# Reshaping a minibinder for a *Streptomyces* ACB domain

The target is an ACB domain-containing protein from *Streptomyces*, and the binder is a 69-residue helical minibinder.

Target sequence: MSVGLDNPEFAQAAENIKRLTDTPDTDTRLKLYAYFQQAIIGDASTHAPAGTLDFAAKAKWHAWNEVRGMDQSEATLKYIELAKAVLQR

Starting binder sequence: ESPQIRIILDFLEILEEDGLPGDPERLARTFRRMIRILERQPRLSPRERRAYRALQRLLAESEREIRAQ

A model of the two together, with the target as the first chain:
Amino acid sequence: MSVGLDNPEFAQAAENIKRLTDTPDTDTRLKLYAYFQQAIIGDASTHAPAGTLDFAAKAKWHAWNEVRGMDQSEATLKYIELAKAVLQR
Amino acid sequence: ESPQIRIILDFLEILEEDGLPGDPERLARTFRRMIRILERQPRLSPRERRAYRALQRLLAESEREIRAQ
């Protein structure tokens, strides 16, 4: 399986999430972010963003780092699965 | 817009917010792939052309970082 860029279901899921007017909770948004980044790029950098009081950027890095080592194909599927659950709320 | 193009644009919005927190070799691979996708399009909208130029700059930055290792 290729990265998420080559998966039409992944692309549709991402678009559907972007269009939501009723945003999911913070934990769910962080998981969606983490799977998205892992599916597109792969592993986060080895170090969290340095020297900033930007807690949101740090939270995003930590969520992404929790899926370190996850195959990009698996992250693609995990994103789709979570997005579908969110869209069905 | 094709599904791949939408993902590229969304991805760049996220990078604009967060900076480049990924591994530079993985980032460079990602940017090269996105650039190739855009180069295959017969035309690029103004927004897509801006994304193409941004990806070229980001790739150059990642390649410099790889060389610095």
């Amino acid at each position: 399986m290729s990265v998420g860029l080559d998966n039409p279901e992944f692309a549709q899921a991402a678009e559907n999430i972007k269009r939501l007017t009723d945003t999911p909770d913070t934990d769910t948004r962080l998981k969606l972010y983490a799977y998205f980044q892992q599916a597109i790029i792969g592993d986060a950098s080895t170090h969290a963003p340095a020297g900033t009081l930007d807690f949101a950027a740090k939270a995003k890095w930590h969520a992404w780092n929790e899926v370190r080592g996850m195959d990009q194909s698996e992250a693609t599927l995990k994103y789709i699965e979570l997005a579908k659950a969110v869209l069905q709320r | 817009e094709s599904p791949q193009i939408r993902i590229i644009l969304d991805f760049l919005e996220i990078l604009e917010e967060d900076g480049l927190p990924g591994d530079p070799e993985r980032l460079a691979r990602t940017f090269r792939r996105m650039i190739r996708i855009l180069e295959r399009q017969p035309r690029l909208s103004p927004r897509e052309r801006r994304a193409y130029r941004a990806l070229q700059r980001l790739l150059a930055e990642s390649e410099r970082e790889i060389r610095a290792q």

Every structure here is modelled, and every binding outcome is a computed prediction that no experiment has checked.

## The site

The target offers a greasy surface with charge around it. Its L5, F10, A11, Y33, F36, I40 and I41 supply the grease, K18 and K60 are positive, and D6, E15 and D43 are negative. A loop around S45 lies near W61 and W64. The binder's helix 1 covers much of the grease, while its first loop and helix 2 reach D43, S45 and I41. Each step below is judged against the parent, the best design so far.

## Helix 1 on the greasy surface

The first step combines I7D, D10P, I14V and D23N. In the parent, binder I7 packs against target L5, F10, A11 and F36, I14 covers Y33 and F36, D10 forms a salt bridge with K18, and D23 lightly touches the loop from D43 to S45. Relative to the parent, the four changes are predicted to make the interaction with the target much weaker. The model settles on no pose it trusts, so new contacts can't be read. A charged aspartate facing grease at position 7 is a plausible cause. The parent stays.

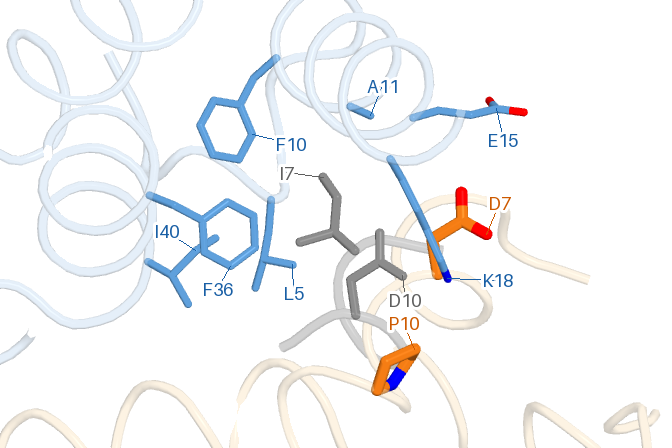
I7D and D10P (orange) over the old side chains (gray), laid onto the earlier design's pose, with target residues including L5, F10, F36 and K18 in blue. Throughout, dashed lines are the polar contacts of just the one model drawn; the text counts only contacts that most of the models share.

The next step tries I7A, R26I and R47M. Binder R26 rests on target G42 and D43 and forms a salt bridge with D43, while R47, on helix 3, sits near the like-charged K18. The complex formed with this variant is predicted to be much looser than with the parent. A7 only grazes L5 and F36, I26 moves onto I41, and M47 finds no lasting contact. P3 gains A11 and Q12, but P21 loses its backbone-to-backbone hydrogen bond with S45. Alanine is probably too small to cover the grease. The parent is unchanged.

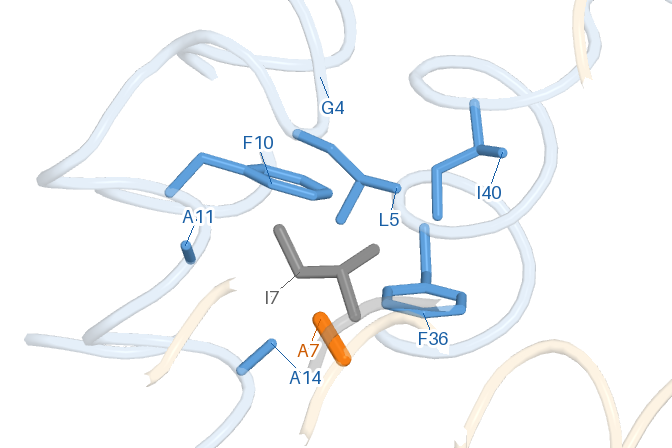
I7A, with target residues including L5, F10, A11 and F36.

Now come P3V, I7F, F11R and E13L. Binder P3 skims target A11, F11 packs on F36, I40 and I41, and E13 forms a salt bridge with K18. Predicted binding affinity turns out far lower. Again there is no pose to trust. Arginine's charge sits poorly among F36, I40 and I41, which may be part of the reason, though the step doesn't separate its changes. None is kept.

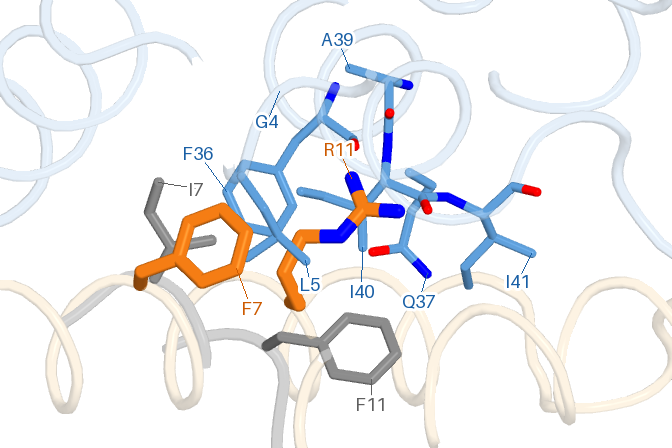
I7F and F11R, laid onto the earlier design's pose, with target residues including L5, F36, I40 and I41.

The following step turns to charge, with R6N, E13R, E17D and D18V. Binder R6 packs on target E15 and pairs with it, E13 pairs with K18, and E17 and D18 both pair with K60, D18 also hydrogen bonding to Y33. The predicted outcome is a large loss of binding to the target. N6 still packs on E15, but R13 and D17 hold nothing steadily, and V18 merely leans on K60. P3 picks up A11, while T30 loses its hydrogen bond to the backbone of I40. Valine gives K60 no polar partner, a likely part of the cost. The parent stands.

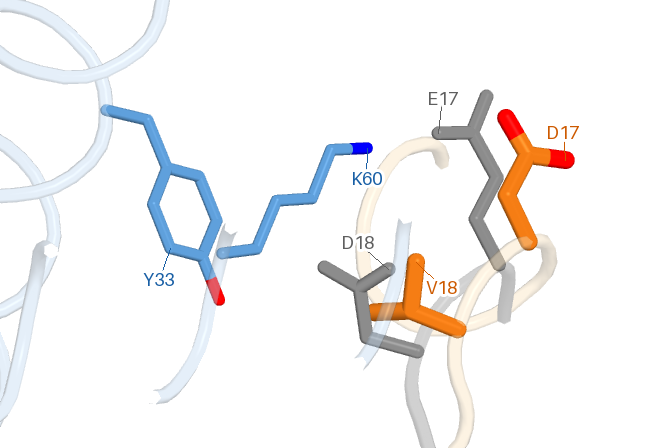
D18V and E17D, with target residues Y33 and K60.

## The first loop and its neighbors

This step pairs E13P with P21T. Binder E13 holds its salt bridge to target K18, and P21 uses its backbone to hydrogen bond with S45 while its ring packs on W64. From what the model says, the pair likely enhances binding. T21 keeps the backbone bonds and packs on P49 instead of W64, while P13 has no steady contact. D23 gains a backbone-to-backbone bond with D43 and R26 reaches I41, but I14 loses F36 and E17 loses K60. With gains and losses mixed, the contacts don't settle the reason. Both changes carry forward into the new parent.

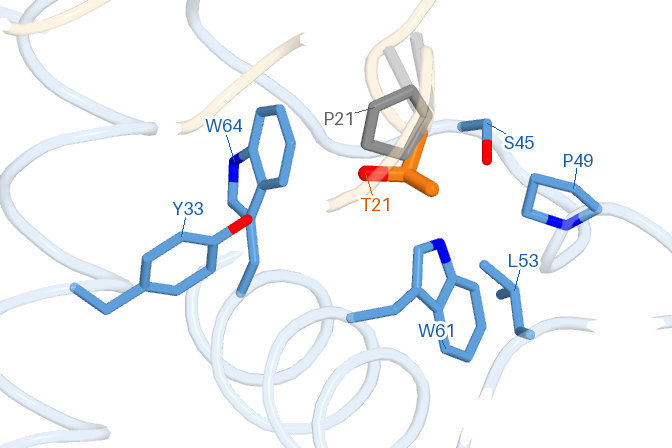
P21T, with target residues including S45, P49, W61 and W64.

On that parent, the next step makes P3R, Q4M, D10P and I37L. Binder Q4 hydrogen bonds to target D6 and to the backbone of L5, D10 pairs with K18, and P3 and I37 graze A11 and L5. Relative to the parent, this set is predicted to make the interaction with the target much weaker. M4 packs on L5, P10 still packs on K18 without the salt bridge, R3 skims P8, and L37 lets go. F11 gains F36, but I7 loses F10. Methionine can't replace glutamine's hydrogen bonds, which may explain some of the loss. The parent remains.

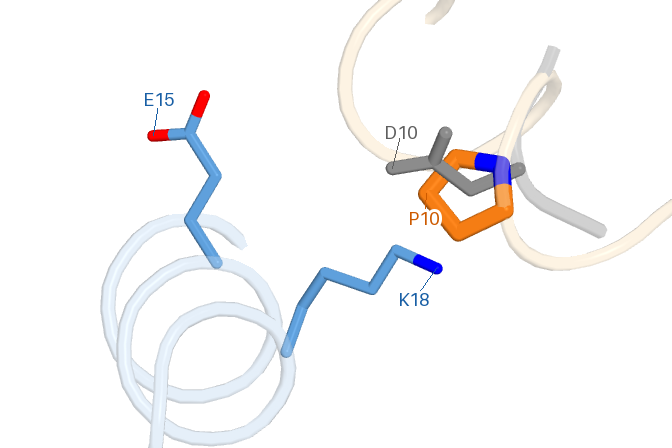
D10P, with target residues E15 and K18.

I8V, R26E and R33N come next. Binder I8 skims target L5, R26 packs on I41, G42 and D43, and R33 forms a salt bridge with D6. The complex is predicted to be looser than with the parent. E26 still packs on I41 and G42 and hydrogen bonds to the backbone of D43, but N33 only brushes L5 and D6, and V8 has no steady contact. F11 gains F36. Glutamate also puts negative charge beside the negative D43, a probable penalty. The parent is kept.

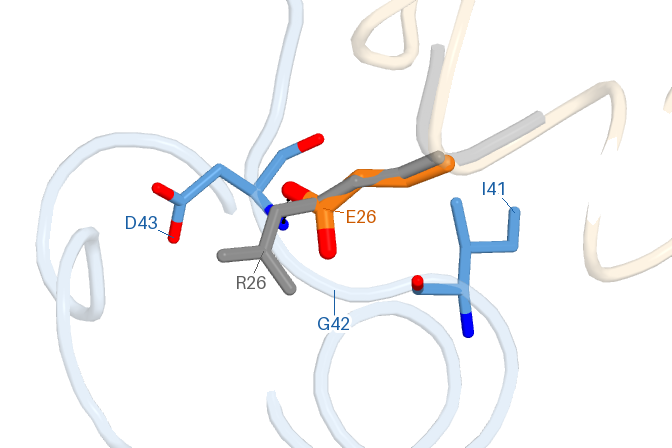
R26E, with target residues I41, G42 and D43.

Back in the loop, a step makes L20I and G22D. Binder L20 has no steady contact, and G22 lies lightly against target D43, A44, S45 and W64. Predicted affinity turns out far lower. D22 hydrogen bonds to S45 and T46, and I20 skims S45. P3 also packs on A11, and I7 regains F36. Yet T21 loses its backbone-to-backbone bond with S45, Q4 loses D6, and R6 sits near the like-charged R19. The new bonds may come at the expense of older ones, though the contacts don't fully explain so large a drop. Neither change is kept.

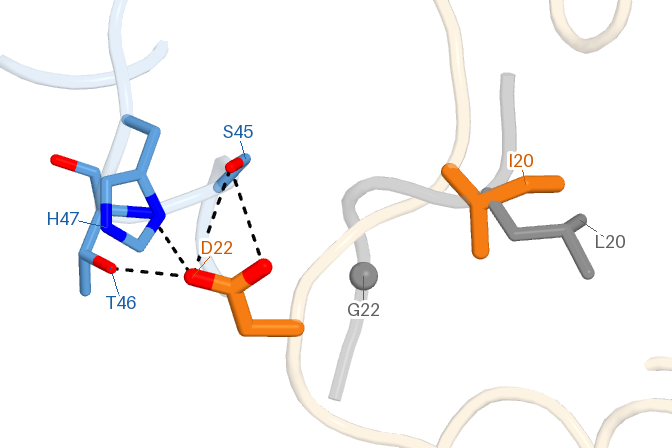
G22D and L20I, with the old binder laid onto the new pose and target residues S45, T46 and H47.

## Helix 1 and helix 2 together

Four changes arrive at once here: I7L, D18N, D23E and L27M. Binder I7 packs on target L5, F10 and A11, D18 packs on K60 and pairs with it, D23 holds D43 backbone to backbone, and L27 packs on I41. The predicted outcome is a gain in binding to the target. L7 adds F36 to its neighbors, N18 swaps the salt bridge to K60 for a hydrogen bond, and E23 and M27 keep their contacts. T21 loses one of its backbone bonds to S45. Leucine's fuller cover of the grease may help, but no change is isolated. All four join the parent.

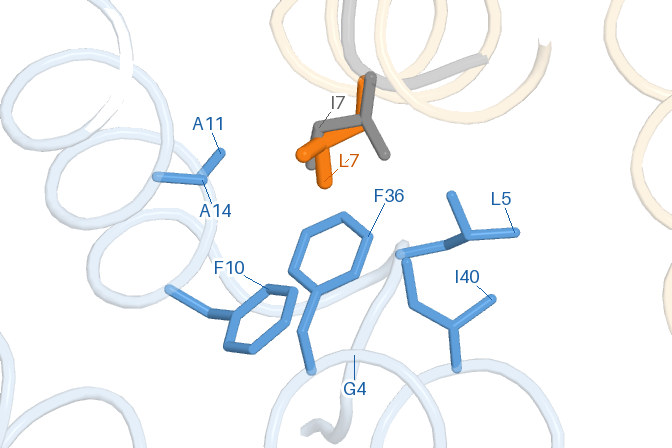
I7L, with target residues including L5, F10, A11 and F36.

The next step tries Q4R, L7V, G22A and R26Q. Binder Q4 now bonds only to target D6, L7 covers L5, F10, A11 and F36, G22 is a light touch near W64, and R26 packs on I41, G42 and D43. From what the model says, the set likely diminishes binding by a large margin. R4 forms a salt bridge with D6, V7 keeps all its neighbors, and A22 packs on W64. R33 and I37 both gain L5. Q26 bonds to the backbone of D43 but loses its packing, E23 loses its bond to D43, and T30 lets go of I40 and I41. Weaker hold around D43 and I41 is the likeliest reason. The parent holds.

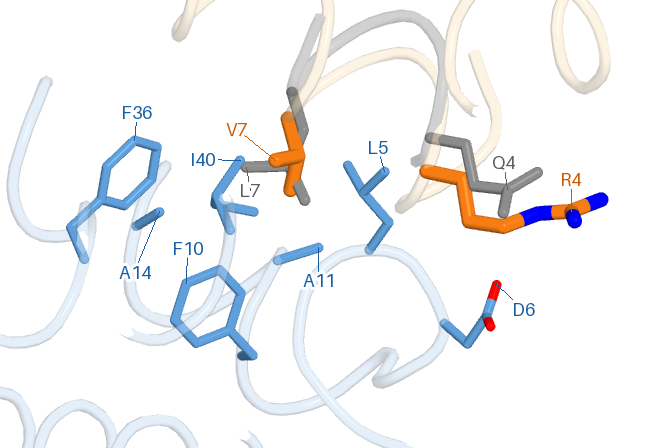
L7V and Q4R, with target residues including L5, D6, F10 and F36.

Q4H, R6Y and T21W follow. Binder R6 now barely reaches target E15, and T21 packs on P49, L53 and W61 while its backbone bonds to S45. Relative to the parent, the trio is predicted to make the interaction with the target much weaker. W21 keeps the backbone bond but loses that packing. H4 bonds to the backbone of L5 instead of to D6, and Y6 packs on E15. L20 gains K60 and W61, and P3 gains A11, while E23 loses its bond to D43, R26 its packing there, and T30 its packing on I41. Tryptophan is probably too bulky for threonine's place. The parent stays.

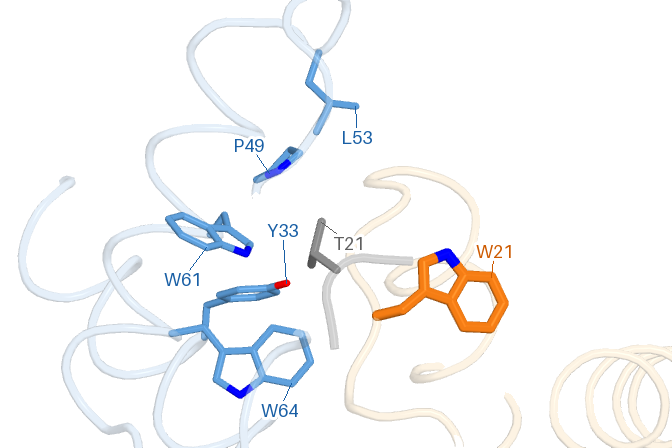
T21W, with target residues including P49, L53, W61 and W64.

The step after that makes D10I, N18D and R26N. Binder D10 pairs with target K18 but sits near the like-charged E15, N18 hydrogen bonds to K60, and R26 packs on I41, G42 and D43. The complex is predicted to be no different from the parent's. I10 packs on A14, E15 and F36, D18 restores the salt bridge to K60 and bonds to Y33, and N26 packs on I41 and bonds to the backbone of D43. P3 gains P8, F11 gains F36, and R29 bonds to the backbone of I41. New greasy contact may offset the lost K18 pairing. With no gain, the parent is kept.

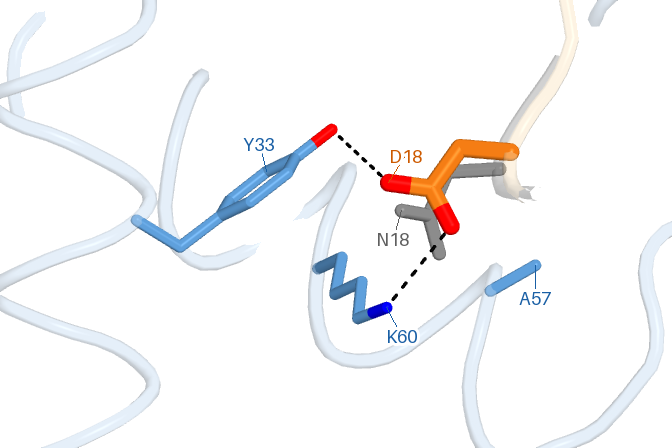
N18D, with target residues Y33, A57 and K60.

R6K and R26K test lysine for arginine at two places. As before, binder R6 only brushes target E15, and R26 packs on I41, G42 and D43. Predicted binding affinity turns out unchanged. K26 keeps the same neighbors, K6 loses its faint touch, and R29 bonds to the backbone of I41. Both swaps preserve positive charge, which fits the result. The parent remains.

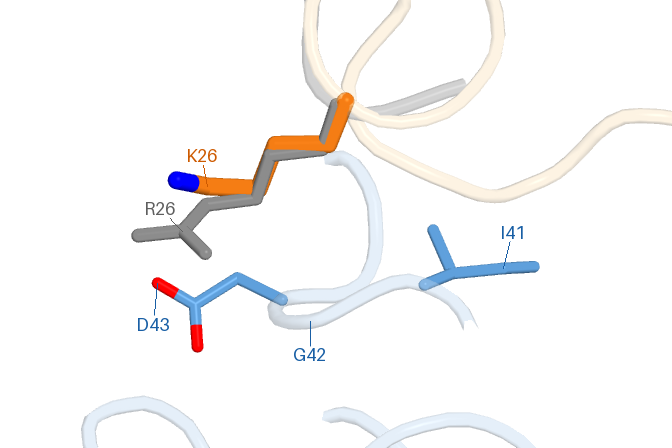
R26K, with target residues I41, G42 and D43.

## From F36 to D6

This step makes L9F, F11M and R26N. Binder L9 has no steady contact, F11 packs on target I40 and I41, and R26 lies on I41, G42 and D43. The predicted outcome is a gain in binding to the target. M11 packs on F36, Q37, I40 and I41, while F9 still touches nothing steadily. N26 packs on I41 and bonds to the backbone of D43, E23 adds packing on D43 and S45, and R29 bonds to the backbone of I41. Methionine's broader greasy contact is a plausible contributor. All three changes enter the parent.

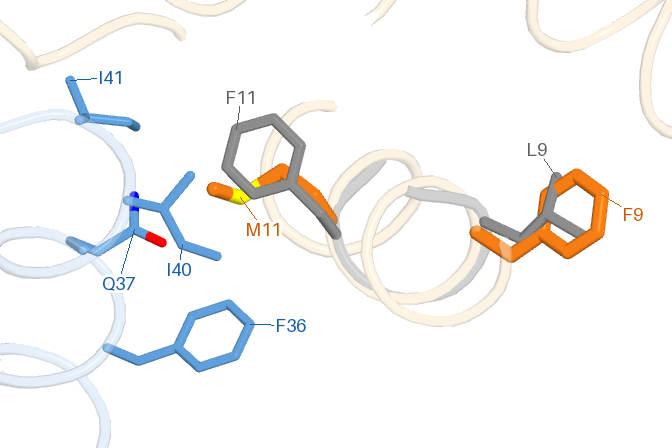
F11M and L9F, with target residues F36, Q37, I40 and I41.

On the updated parent come L7K, D10H, N18T and T30I. Binder L7 covers target L5, F10, A11 and F36, D10 pairs with K18, N18 bonds to K60, and T30 packs on I41 and hydrogen bonds to the backbone of I40. From what the model says, the set likely diminishes binding. The pose shifts: K7 pairs with D6, H10 packs on L5, T18 bonds to Q37 and packs on I41 and W64, and I30 keeps only I41. L15 gains I41 and E17 pairs with K60, but Q4 loses D6, and M11 trades F36 and I41 for L5. Charged lysine probably gives up the greasy contact that leucine had. The parent stands.

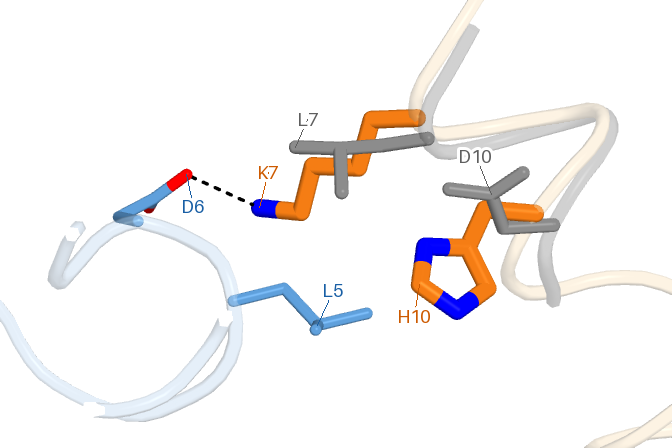
L7K and D10H, with the old binder laid onto the new pose and target residues L5 and D6.

Next are Q4M, I14L, T30N and R33E. Binder Q4 bonds to target D6, R33 forms a salt bridge with the same residue, I14 packs on Y33 and F36, and T30 holds I40 and I41. Relative to the parent, these changes are predicted to make the interaction with the target much weaker. No trustworthy pose emerges. Glutamate would set negative charge against the negative D6, a likely problem, though the others may share in it. Nothing carries over.

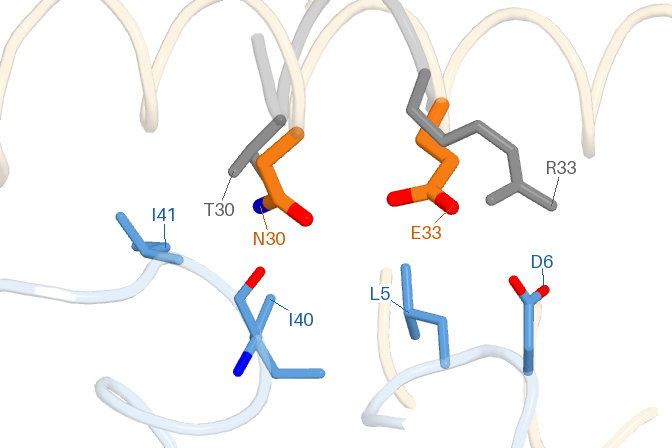
T30N and R33E, with target residues L5, D6, I40 and I41.

The step that follows makes R6M, L7G and I37V. Binder L7 covers target L5, F10, A11 and F36, while R6 and I37 only graze E15 and L5. The complex is predicted to be much looser than with the parent. G7 merely skims L5, M6 still grazes E15, and V37 has no steady contact. N18 loses its packing on K60, and T21 its packing on L53 and W61. Glycine has no side chain to cover the grease, the likeliest cause. The parent is unchanged.

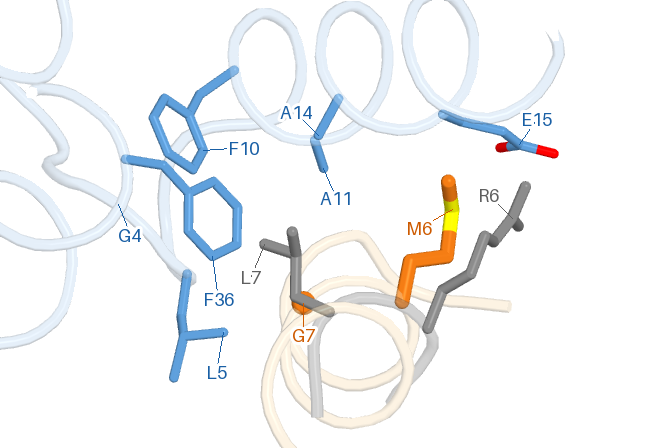
L7G and R6M, with target residues including L5, F10, E15 and F36.

## The loop and the face of helix 2

Here E23W, N26P, M27V and M34L go in together. Binder E23 bonds to target D43 backbone to backbone, packs on D43 and S45, and pairs with R68. N26 packs on I41 and bonds to the backbone of D43, M27 packs on I41, and M34 packs on L5. Predicted affinity turns out far lower. The model offers no pose to rely on. Tryptophan can't supply glutamate's charge to R68, nor proline asparagine's side-chain hydrogen bond, so lost polar contacts may contribute. The parent stays as it was.

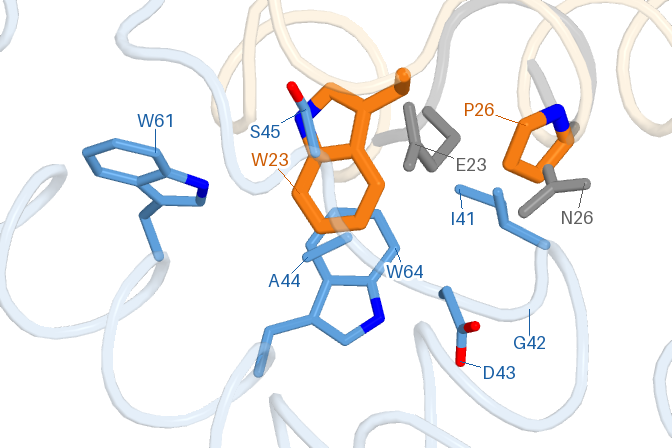
E23W and N26P, laid onto the earlier design's pose, with target residues including I41, D43, S45 and W64.

## The final design

The parent from the L9F, F11M and R26N step is the overall best. It carries I7L, L9F, F11M, E13P, D18N, P21T, D23E, R26N and L27M, and is predicted to bind far more tightly than the starting design.

Final binder sequence: ESPQIRLIFDMLPILEENGLTGEPENMARTFRRMIRILERQPRLSPRERRAYRALQRLLAESEREIRAQ

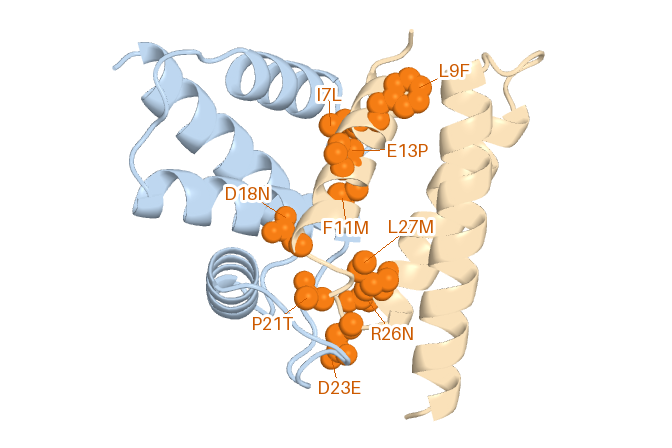
The whole final complex, target in pale blue and binder in pale orange, with side chains that differ from the start as orange spheres.

## What this target wants from a binder

The predictions favor a greasy helix 1 against L5, F10, A11, F36, I40 and I41. Position 7 carries leucine in the best design. Charge, alanine and glycine there all come with losses, as do valine and phenylalanine, though always alongside other changes. Position 11 suits methionine, and arginine is a poor bet. Position 14 is best left as isoleucine.

Around the grease, polar partners matter, but not all equally. Glutamine at 4 and arginine at 33 both serve D6, and every set that replaces either one is predicted to lose. Position 18 does well with asparagine or aspartate facing K60. Aspartate at 10 pairs with K18, yet isoleucine appears in a set that changes nothing, so that salt bridge may be dispensable.

In the loop, the predictions favor a small threonine at 21, glycine at 22 and glutamate at 23, near S45, D43 and R68. On helix 2, position 26 accepts asparagine or lysine, while glutamate, glutamine, isoleucine and proline all appear in losing sets. Methionine at 27 and threonine at 30 look worth keeping for I41 and the backbone of I40.

What to avoid, then, is charge in the grease, negative charge facing D6 or D43, and bulk at position 21. Most changes were tried in groups, so these are leanings to test one at a time, not rules.